# Fitting a Nanobody to a Helix-and-Loop Face of a Nucleotidyltransferase

The target is a nucleotidyltransferase from the Patescibacteria group; the sequence shown may be one domain of it. The binder is a nanobody, a single antibody domain that makes contact mainly through three loops, CDR1 to CDR3. Residue numbers simply count along each chain shown and follow no antibody numbering scheme.

Target sequence: MKRNPKLFIADIFESIELIEKHINGLTYNEFLKDITAQDAVIRRFEIIGEATKNVPDYIKQEHMQIPWKQMAGMRDMLTHEYFGIVTKRIWDTIKKDLPKLKKQIEKILEEFKIS

Starting nanobody: QVQLVESGGGLVQAGDSLRLSCAASGRTSSTYYMGWFRQALGKEREFVAVIDWSDGTTYYTDSVKGRFTISRDNAKNTVYLQMNSLKPEDTAVYYCARWELEDENGWLLGPLKTYWGQGTQVTVSS

This is the structural model for those sequences.
Amino acid sequence: MKRNPKLFIADIFESIELIEKHINGLTYNEFLKDITAQDAVIRRFEIIGEATKNVPDYIKQEHMQIPWKQMAGMRDMLTHEYFGIVTKRIWDTIKKDLPKLKKQIEKILEEFKIS
Amino acid sequence: QVQLVESGGGLVQAGDSLRLSCAASGRTSSTYYMGWFRQALGKEREFVAVIDWSDGTTYYTDSVKGRFTISRDNAKNTVYLQMNSLKPEDTAVYYCARWELEDENGWLLGPLKTYWGQGTQVTVSS
Repeated sequence: MKRNPKLFIADIFESIELIEKHINGLTYNEFLKDITAQDAVIRRFEIIGEATKNVPDYIKQEHMQIPWKQMAGMRDMLTHEYFGIVTKRIWDTIKKDLPKLKKQIEKILEEFKIS
Repeated sequence: QVQLVESGGGLVQAGDSLRLSCAASGRTSSTYYMGWFRQALGKEREFVAVIDWSDGTTYYTDSVKGRFTISRDNAKNTVYLQMNSLKPEDTAVYYCARWELEDENGWLLGPLKTYWGQGTQVTVSS
């Protein structure tokens, strides 16, 4: 049974929104000391990675500016034992990548509403 | 596409110092990490130290804190590991590593693209 691809795109969008919520109002130094926020963010990146693996190729091909392969590999990014580096990389990804990614994912969701 | 060449290993006595160097060649960007791993005979490769090339942030494994210092020379595209107060348990092959953070389109997302050097032997006799 094929699952509705809108569900996977919605999971990605929701996970981005929750990441933004978990870090709202934090500086990097505060995030570095906040293990609960770090764990919550890491879990959301894992969900993004798994949902991305289930997005059909025809959607990925229509939105090739989105880094689908890199998104699918998020779990592997989080498995390194470089404590401190993983935290800084997570923070930098949130600040630099997520705003642009969120807008692009939202466009896909809006396409489902029209069709 | 990135080549890493380590140097500076050798045989020393406990309490001595050594300085390892790793020169990177090939494509460069401002958003990568460089650092050191080590592998003792019969053990798995373990993390030693890393520096974020963009802002100089460093991190060390606990067993080397206060004794080892990682630093960089941007002009030479080289990372250094100053190893002081060496102990026999520091004996290992030391590998330079570089992790590319951005892909060709500037995204930070995803798995690290990792490059490894060939390694340099450090032996600390008691």

The nanobody sits on a surface made of target helices and the loops beside them. Its long CDR3 does most of the work. W107 lies against the target's P67, D97, K100 and L101, while L109 packs on Q70, M71 and M74. L108 packs on D92 and K96, W99 meets Y82, and L112 packs on Y82 and R89. The backbones of L108 and L109 hydrogen-bond to D97, and that of G110 to R89. At the other edge, the binder's Y33 (CDR1) and V50 (CDR2) cover I85, and D52 and D55 (CDR2) form salt bridges with K88.

All of this is computed, not measured: the poses are modelled, and each change in binding reflects how a structure prediction model scores that mutant's interface. Whether any of these nanobodies truly binds is unknown. Each replacement is made on the working design, the best so far.

## Y59I with P111S

Two replacements are made together. In CDR2, Y59 grazes the target's G84 and becomes isoleucine; in CDR3, P111 lightly touches Q70, M77 and R89 and becomes serine. The double mutant is predicted to bind far more weakly, and the model settles on no pose it trusts. Nothing separates the two effects, so the cause stays open. The working design is unchanged.

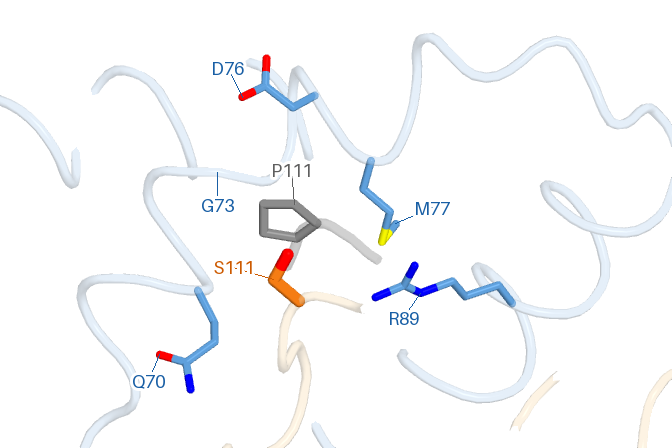
P111S, with the old side chain in gray, the new one in orange and the target's Q70, G73, D76, M77 and R89 in blue; the mutant is laid onto the earlier design's pose. Throughout, dashed lines are the polar contacts of just the one model drawn; the description keeps to bonds found in a majority of the models.

## L109P

L109, in CDR3, packs on the target's Q70, M71 and M74, and its backbone hydrogen-bonds to D97. Proline is nonpolar too, but its ring stiffens the backbone. The modelled interaction becomes much weaker, with no reliable placement to inspect. A likely reason is that rigid proline disturbs a stretch that uses its backbone as well as its side chain. Leucine stays.

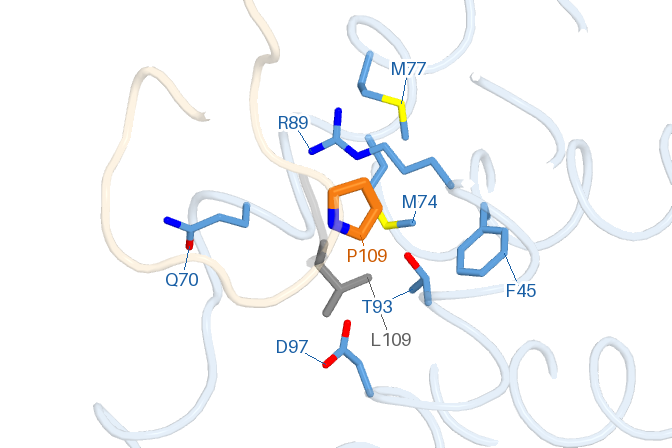
L109P, with the target's F45, Q70, M74, M77, R89, T93 and D97.

## G106R

G106 lies in CDR3 beside W107 and only skims the target's D97. Arginine brings a long, positively charged side chain near that acid. Binding is predicted to weaken, and the mutant's pose is too uncertain to read. Whatever attraction the charge might offer, the added bulk probably costs more. Glycine is kept.

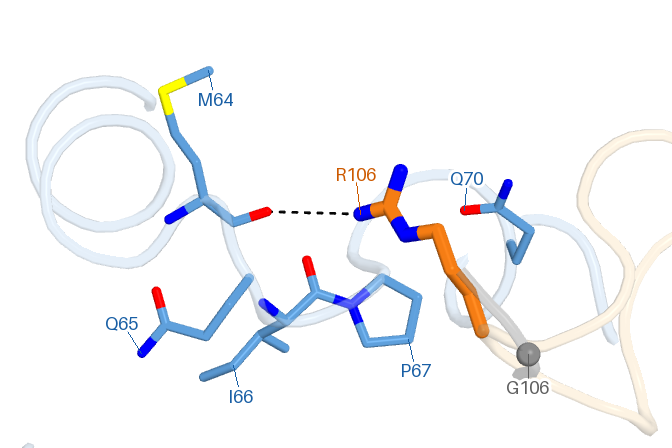
G106R, with the target's M64, Q65, I66, P67 and Q70.

## G110D

G110 has no side chain to offer; its backbone hydrogen-bonds to the target's R89. Aspartate adds a short, negatively charged group. The predicted binding is about the same, so the replacement is not carried forward. D110 keeps the backbone bond and gains a hydrogen bond to Q70. Elsewhere, the binder's D52 gains a salt bridge with K96 while D55 loses its own with K88, so gains and losses may roughly cancel.

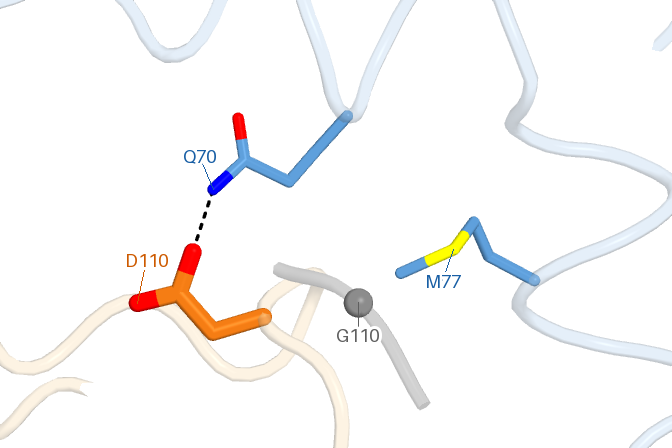
G110D, with the target's Q70 and M77; the old binder is laid onto the new pose.

## W99L

W99, in CDR3, packs on the target's Y82 and hydrogen-bonds to it. Leucine is smaller, purely nonpolar and unable to make that bond through its side chain. This mutant is predicted to bind better and becomes the working design. L99 now packs on the neighboring F83, and L109 adds contact with P67, although D55 loses its salt bridge with K88. Greasy leucine against aromatic F83 is a plausible source of the gain.

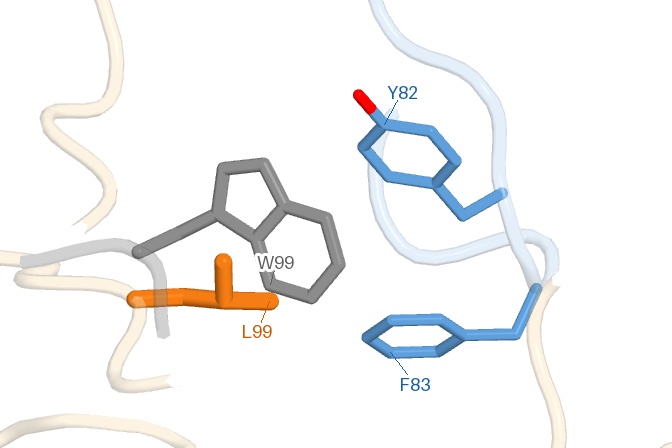
W99L, with the target's Y82 and F83.

## L109F

With L99 in place, L109 packs on the target's P67, Q70, M71, M74 and D97, and its backbone still bonds to D97. Phenylalanine is larger and aromatic. The modelled interaction gets weaker. F109 reaches a different set of residues, M74, M77, L78, R89, I90 and T93, and its backbone bond moves to T93. The bulkier ring probably cannot sit where leucine did. L109 remains.

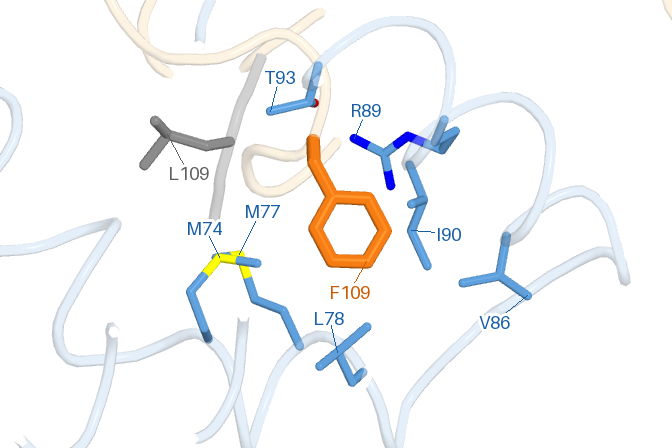
L109F, with the target's M74, M77, L78, V86, R89, I90 and T93.

## Y33D

Y33, in CDR1, lays its aromatic ring on the target's F83 and I85. Aspartate replaces it with a small negative charge. The prediction is a large loss of binding, without a dependable pose. An acid is a poor partner for two nonpolar side chains, which may explain much of the loss. Tyrosine is retained.

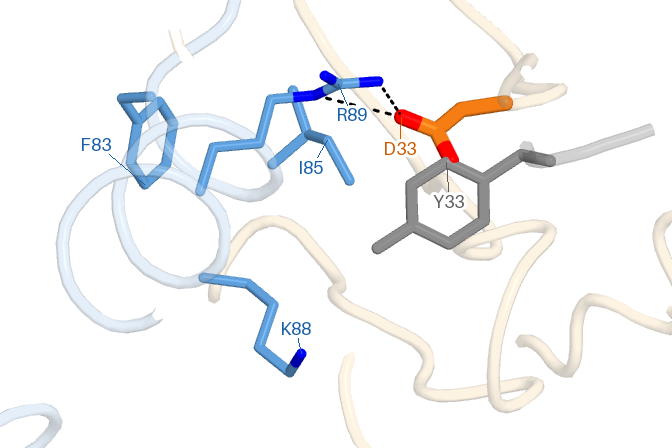
Y33D, with the target's F83, I85, K88 and R89.

## E104D

E104, in CDR3, has no steady contact with the target. Aspartate keeps the charge and is shorter by one carbon. Even so, binding is predicted to weaken greatly. D104 makes no steady contact either, but the pose shifts: W107 trades K100 for Q70 and M71, and L109 loses P67 and Q70. These contacts do not explain so large a drop. Glutamate stays.

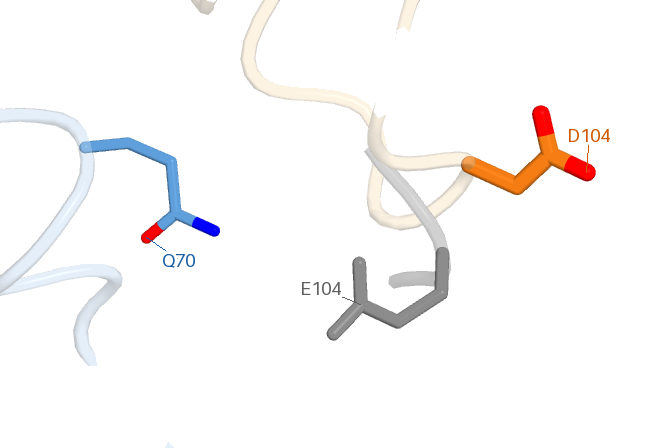
E104D, with the target's Q70.

## L109M

The same leucine, packed on the target's P67, Q70, M71, M74 and D97, becomes methionine, which is also nonpolar but longer and more flexible. The mutant is predicted to bind less well. The pose shifts, and M109 packs on F45, M74, L78, R89 and T93, with backbone bonds to R89 and T93. D55 even recovers its salt bridge with K88. With so many contacts present, the list does not account for the loss. The design keeps L109.

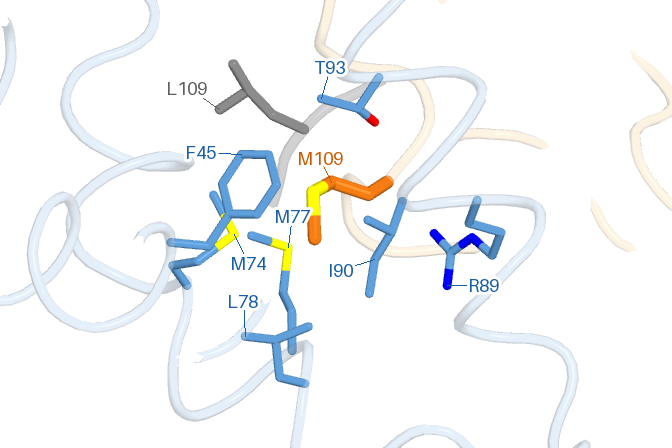
L109M, with the target's F45, M74, M77, L78, R89, I90 and T93.

## W107H

W107 spreads across the target's P67, D97, K100 and L101. Histidine is still a ring, but a smaller and more polar one. Predicted binding falls sharply, and the model offers no trustworthy pose. Histidine probably gives too little nonpolar surface for P67 and L101. Tryptophan remains.

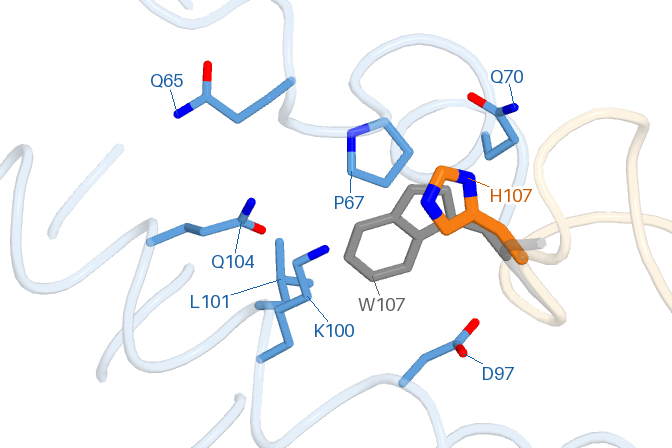
W107H, with the target's Q65, P67, Q70, D97, K100, L101 and Q104.

## T57W with L108H

Two replacements arrive together. T57, in CDR2, has no steady contact with the target and becomes tryptophan. L108, in CDR3, packs on the target's D92 and K96, with backbone bonds to R89 and D97, and becomes histidine. The pair is predicted to strengthen binding, and both are carried forward. W57 packs on Y28, I85 and K88. H108 keeps the backbone bonds, adds a hydrogen bond to D97 and packs on D92, T93, K96 and D97. New aromatic surface and a polar group beside an acid both make sense here, but their shares cannot be separated.

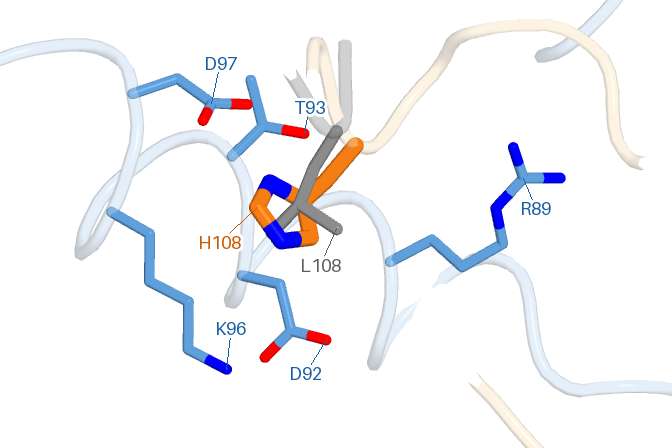
L108H, with the target's R89, D92, T93, K96 and D97.

## G110R

G110 still contributes only its backbone bond to the target's R89. Arginine adds length and a positive charge. The modelled interaction weakens severely, and no pose can be relied on. Placing a bulky positive group near positively charged R89 is a likely problem. Glycine stays.

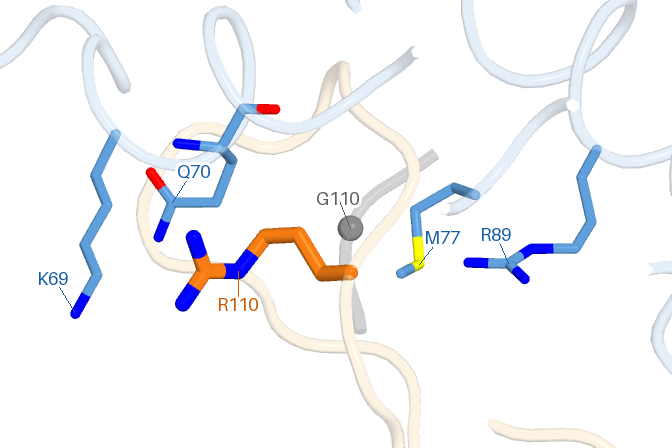
G110R, with the target's K69, Q70, M77 and R89; the mutant is laid onto the earlier design's pose.

## W57A with T114D

W57, packed on the target's Y28, I85 and K88, is cut back to alanine, while T114, a CDR3 residue without steady contact, becomes aspartate. Together they are predicted to cost a great deal of binding. Neither new residue holds a steady contact. The binder's Y32 also loses its contact with R89 and its hydrogen bond to D92, and F47 loses F83. The missing aromatic surface at 57 may contribute, but T114D cannot be excluded. Both replacements are dropped.

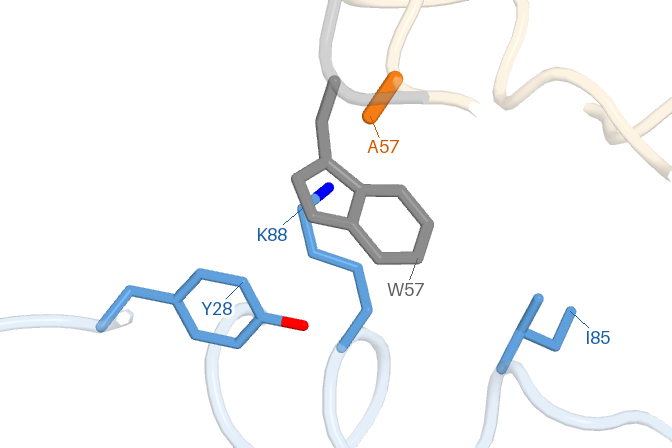
W57A, with the target's Y28, I85 and K88.

## L109P, in the W57 and H108 design

In the current pose L109 packs on the target's F45, M74, L78, R89, I90 and T93, with a backbone bond to T93. Proline is placed here again. Binding is predicted to weaken. P109 holds only M74, L78 and T93, and the backbone bond is gone, which fits a stiff residue that cannot reproduce leucine's contacts. Leucine is kept.

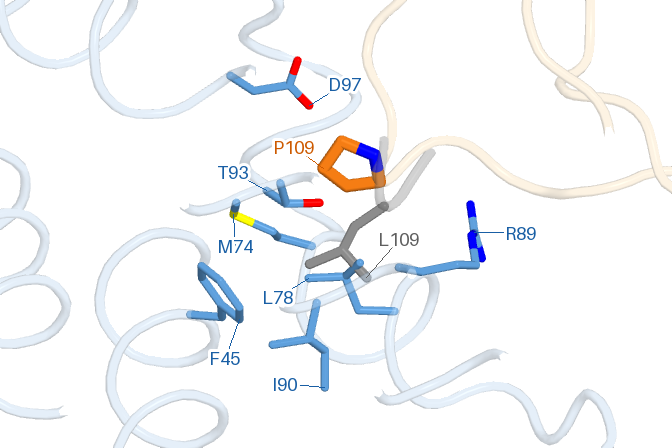
L109P, with the target's F45, M74, L78, R89, I90, T93 and D97.

## W107F

W107 now covers the target's P67, Q70, M71, M74, T93, D97, L98 and L101. Phenylalanine keeps an aromatic, nonpolar side chain but is smaller. The mutant is predicted to bind more strongly, and F107 joins the working design. It holds every one of those contacts except L98 and gains a backbone hydrogen bond to Q70. The smaller ring may simply fit this patch better.

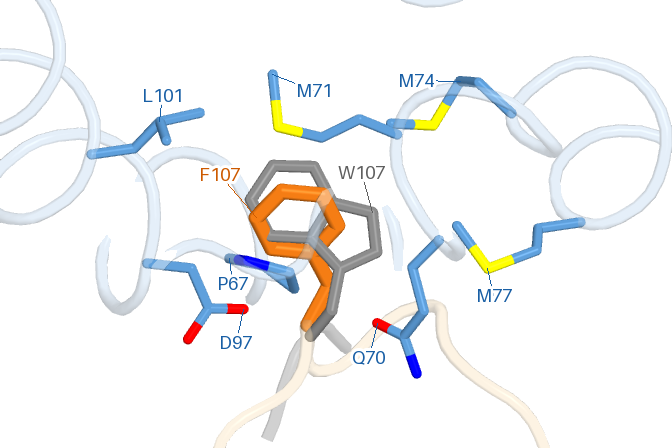
W107F, with the target's P67, Q70, M71, M74, M77, D97 and L101.

## F107V

F107 packs on the target's P67, Q70, M71, M74, T93, D97 and L101. Valine is nonpolar but much smaller and not aromatic. The predicted interaction weakens. V107 keeps the backbone bond to Q70 but packs only on Q70, M74 and D97, and L112 loses its contacts with Y82. Valine is probably too small to cover the patch. Phenylalanine remains.

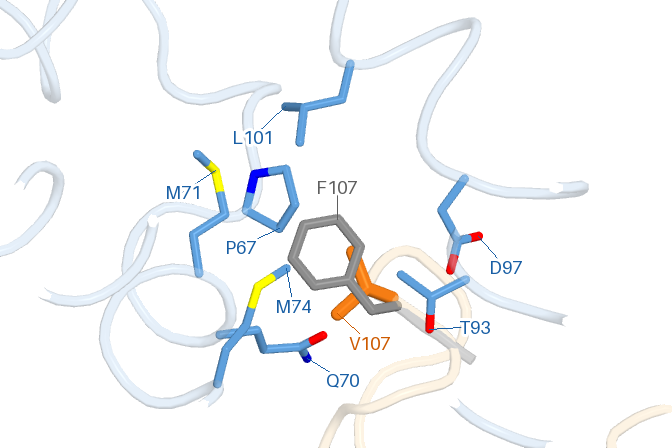
F107V, with the target's P67, Q70, M71, M74, T93, D97 and L101.

## Y33R

Y33 packs on the target's I85. Arginine offers length and a positive charge, with both K88 and D92 within reach. Binding is predicted to drop steeply. R33 does form a salt bridge with D92, but it also lies against like-charged K88, and the contact with I85 is lost. The pose shifts, and D52 gives up its salt bridge with K88. The new attraction apparently does not repay these costs. Tyrosine stays.

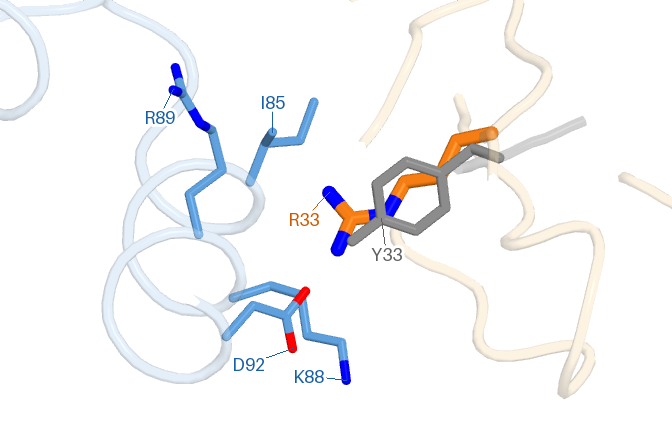
Y33R, with the target's I85, K88, R89 and D92.

## W57F with L109P

W57, on the target's Y28, I85 and K88, becomes phenylalanine. L109, on M77, L78, R89 and I90 with backbone bonds to R89 and T93, becomes proline. The double mutant is predicted to bind far less well. F57 keeps Y28 and K88 but loses I85; P109 packs only on M74 and T93 and has no backbone bond. L99 also loses F83. Proline weakened the modelled binding alone earlier, but the share due to W57F is unknown. Neither is kept.

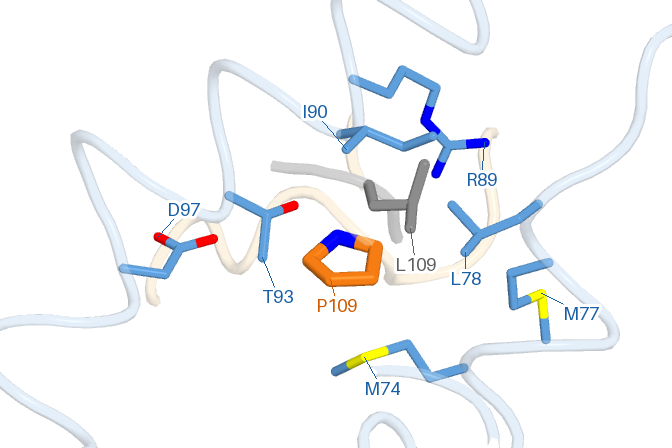
L109P, with the target's M74, M77, L78, R89, I90, T93 and D97.

## The final design

The best design carries T57W, W99L, W107F and L108H, and it is predicted to bind far more strongly than the starting nanobody.

Final nanobody: QVQLVESGGGLVQAGDSLRLSCAASGRTSSTYYMGWFRQALGKEREFVAVIDWSDGWTYYTDSVKGRFTISRDNAKNTVYLQMNSLKPEDTAVYYCARLELEDENGFHLGPLKTYWGQGTQVTVSS

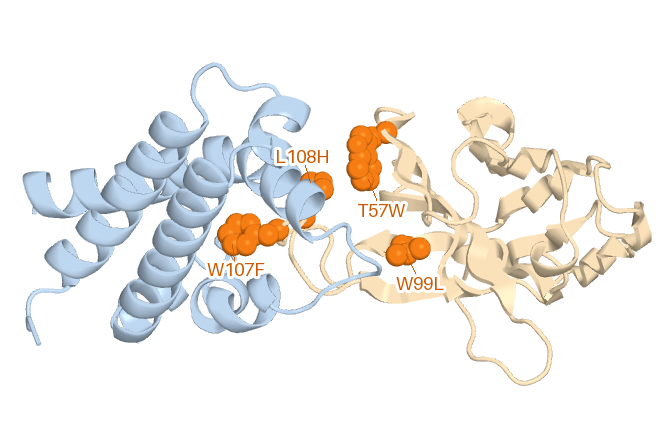
The whole final complex, with the target in pale blue, the binder in pale orange and the side chains that differ from the start as orange spheres.

## What this target wants from a binder

The predictions favor a mostly nonpolar CDR3 core. Binder position 107 faces the target's P67, M71, M74 and L101 and does best with phenylalanine: tryptophan is good, while histidine and valine fall short. Position 109 wants leucine, since proline, phenylalanine and methionine all score worse, though the contacts do not fully say why. At 99, leucine against F83 is preferred to tryptophan on Y82.

At the edge, position 33 calls for tyrosine over I85, and the predictions count against a charge of either sign there. Tryptophan at 57 and histidine at 108, beside D97, look favorable as a pair, but neither has been tested alone. The acids at 52 and 55 suit K88, although they were never varied and the contact from D55 comes and goes.

Arginine is best avoided at 106 and 110, where glycine serves well; aspartate at 110 is merely tolerated. Finally, E104 is worth leaving alone: it touches nothing steadily, yet even a conservative change there is predicted to be costly.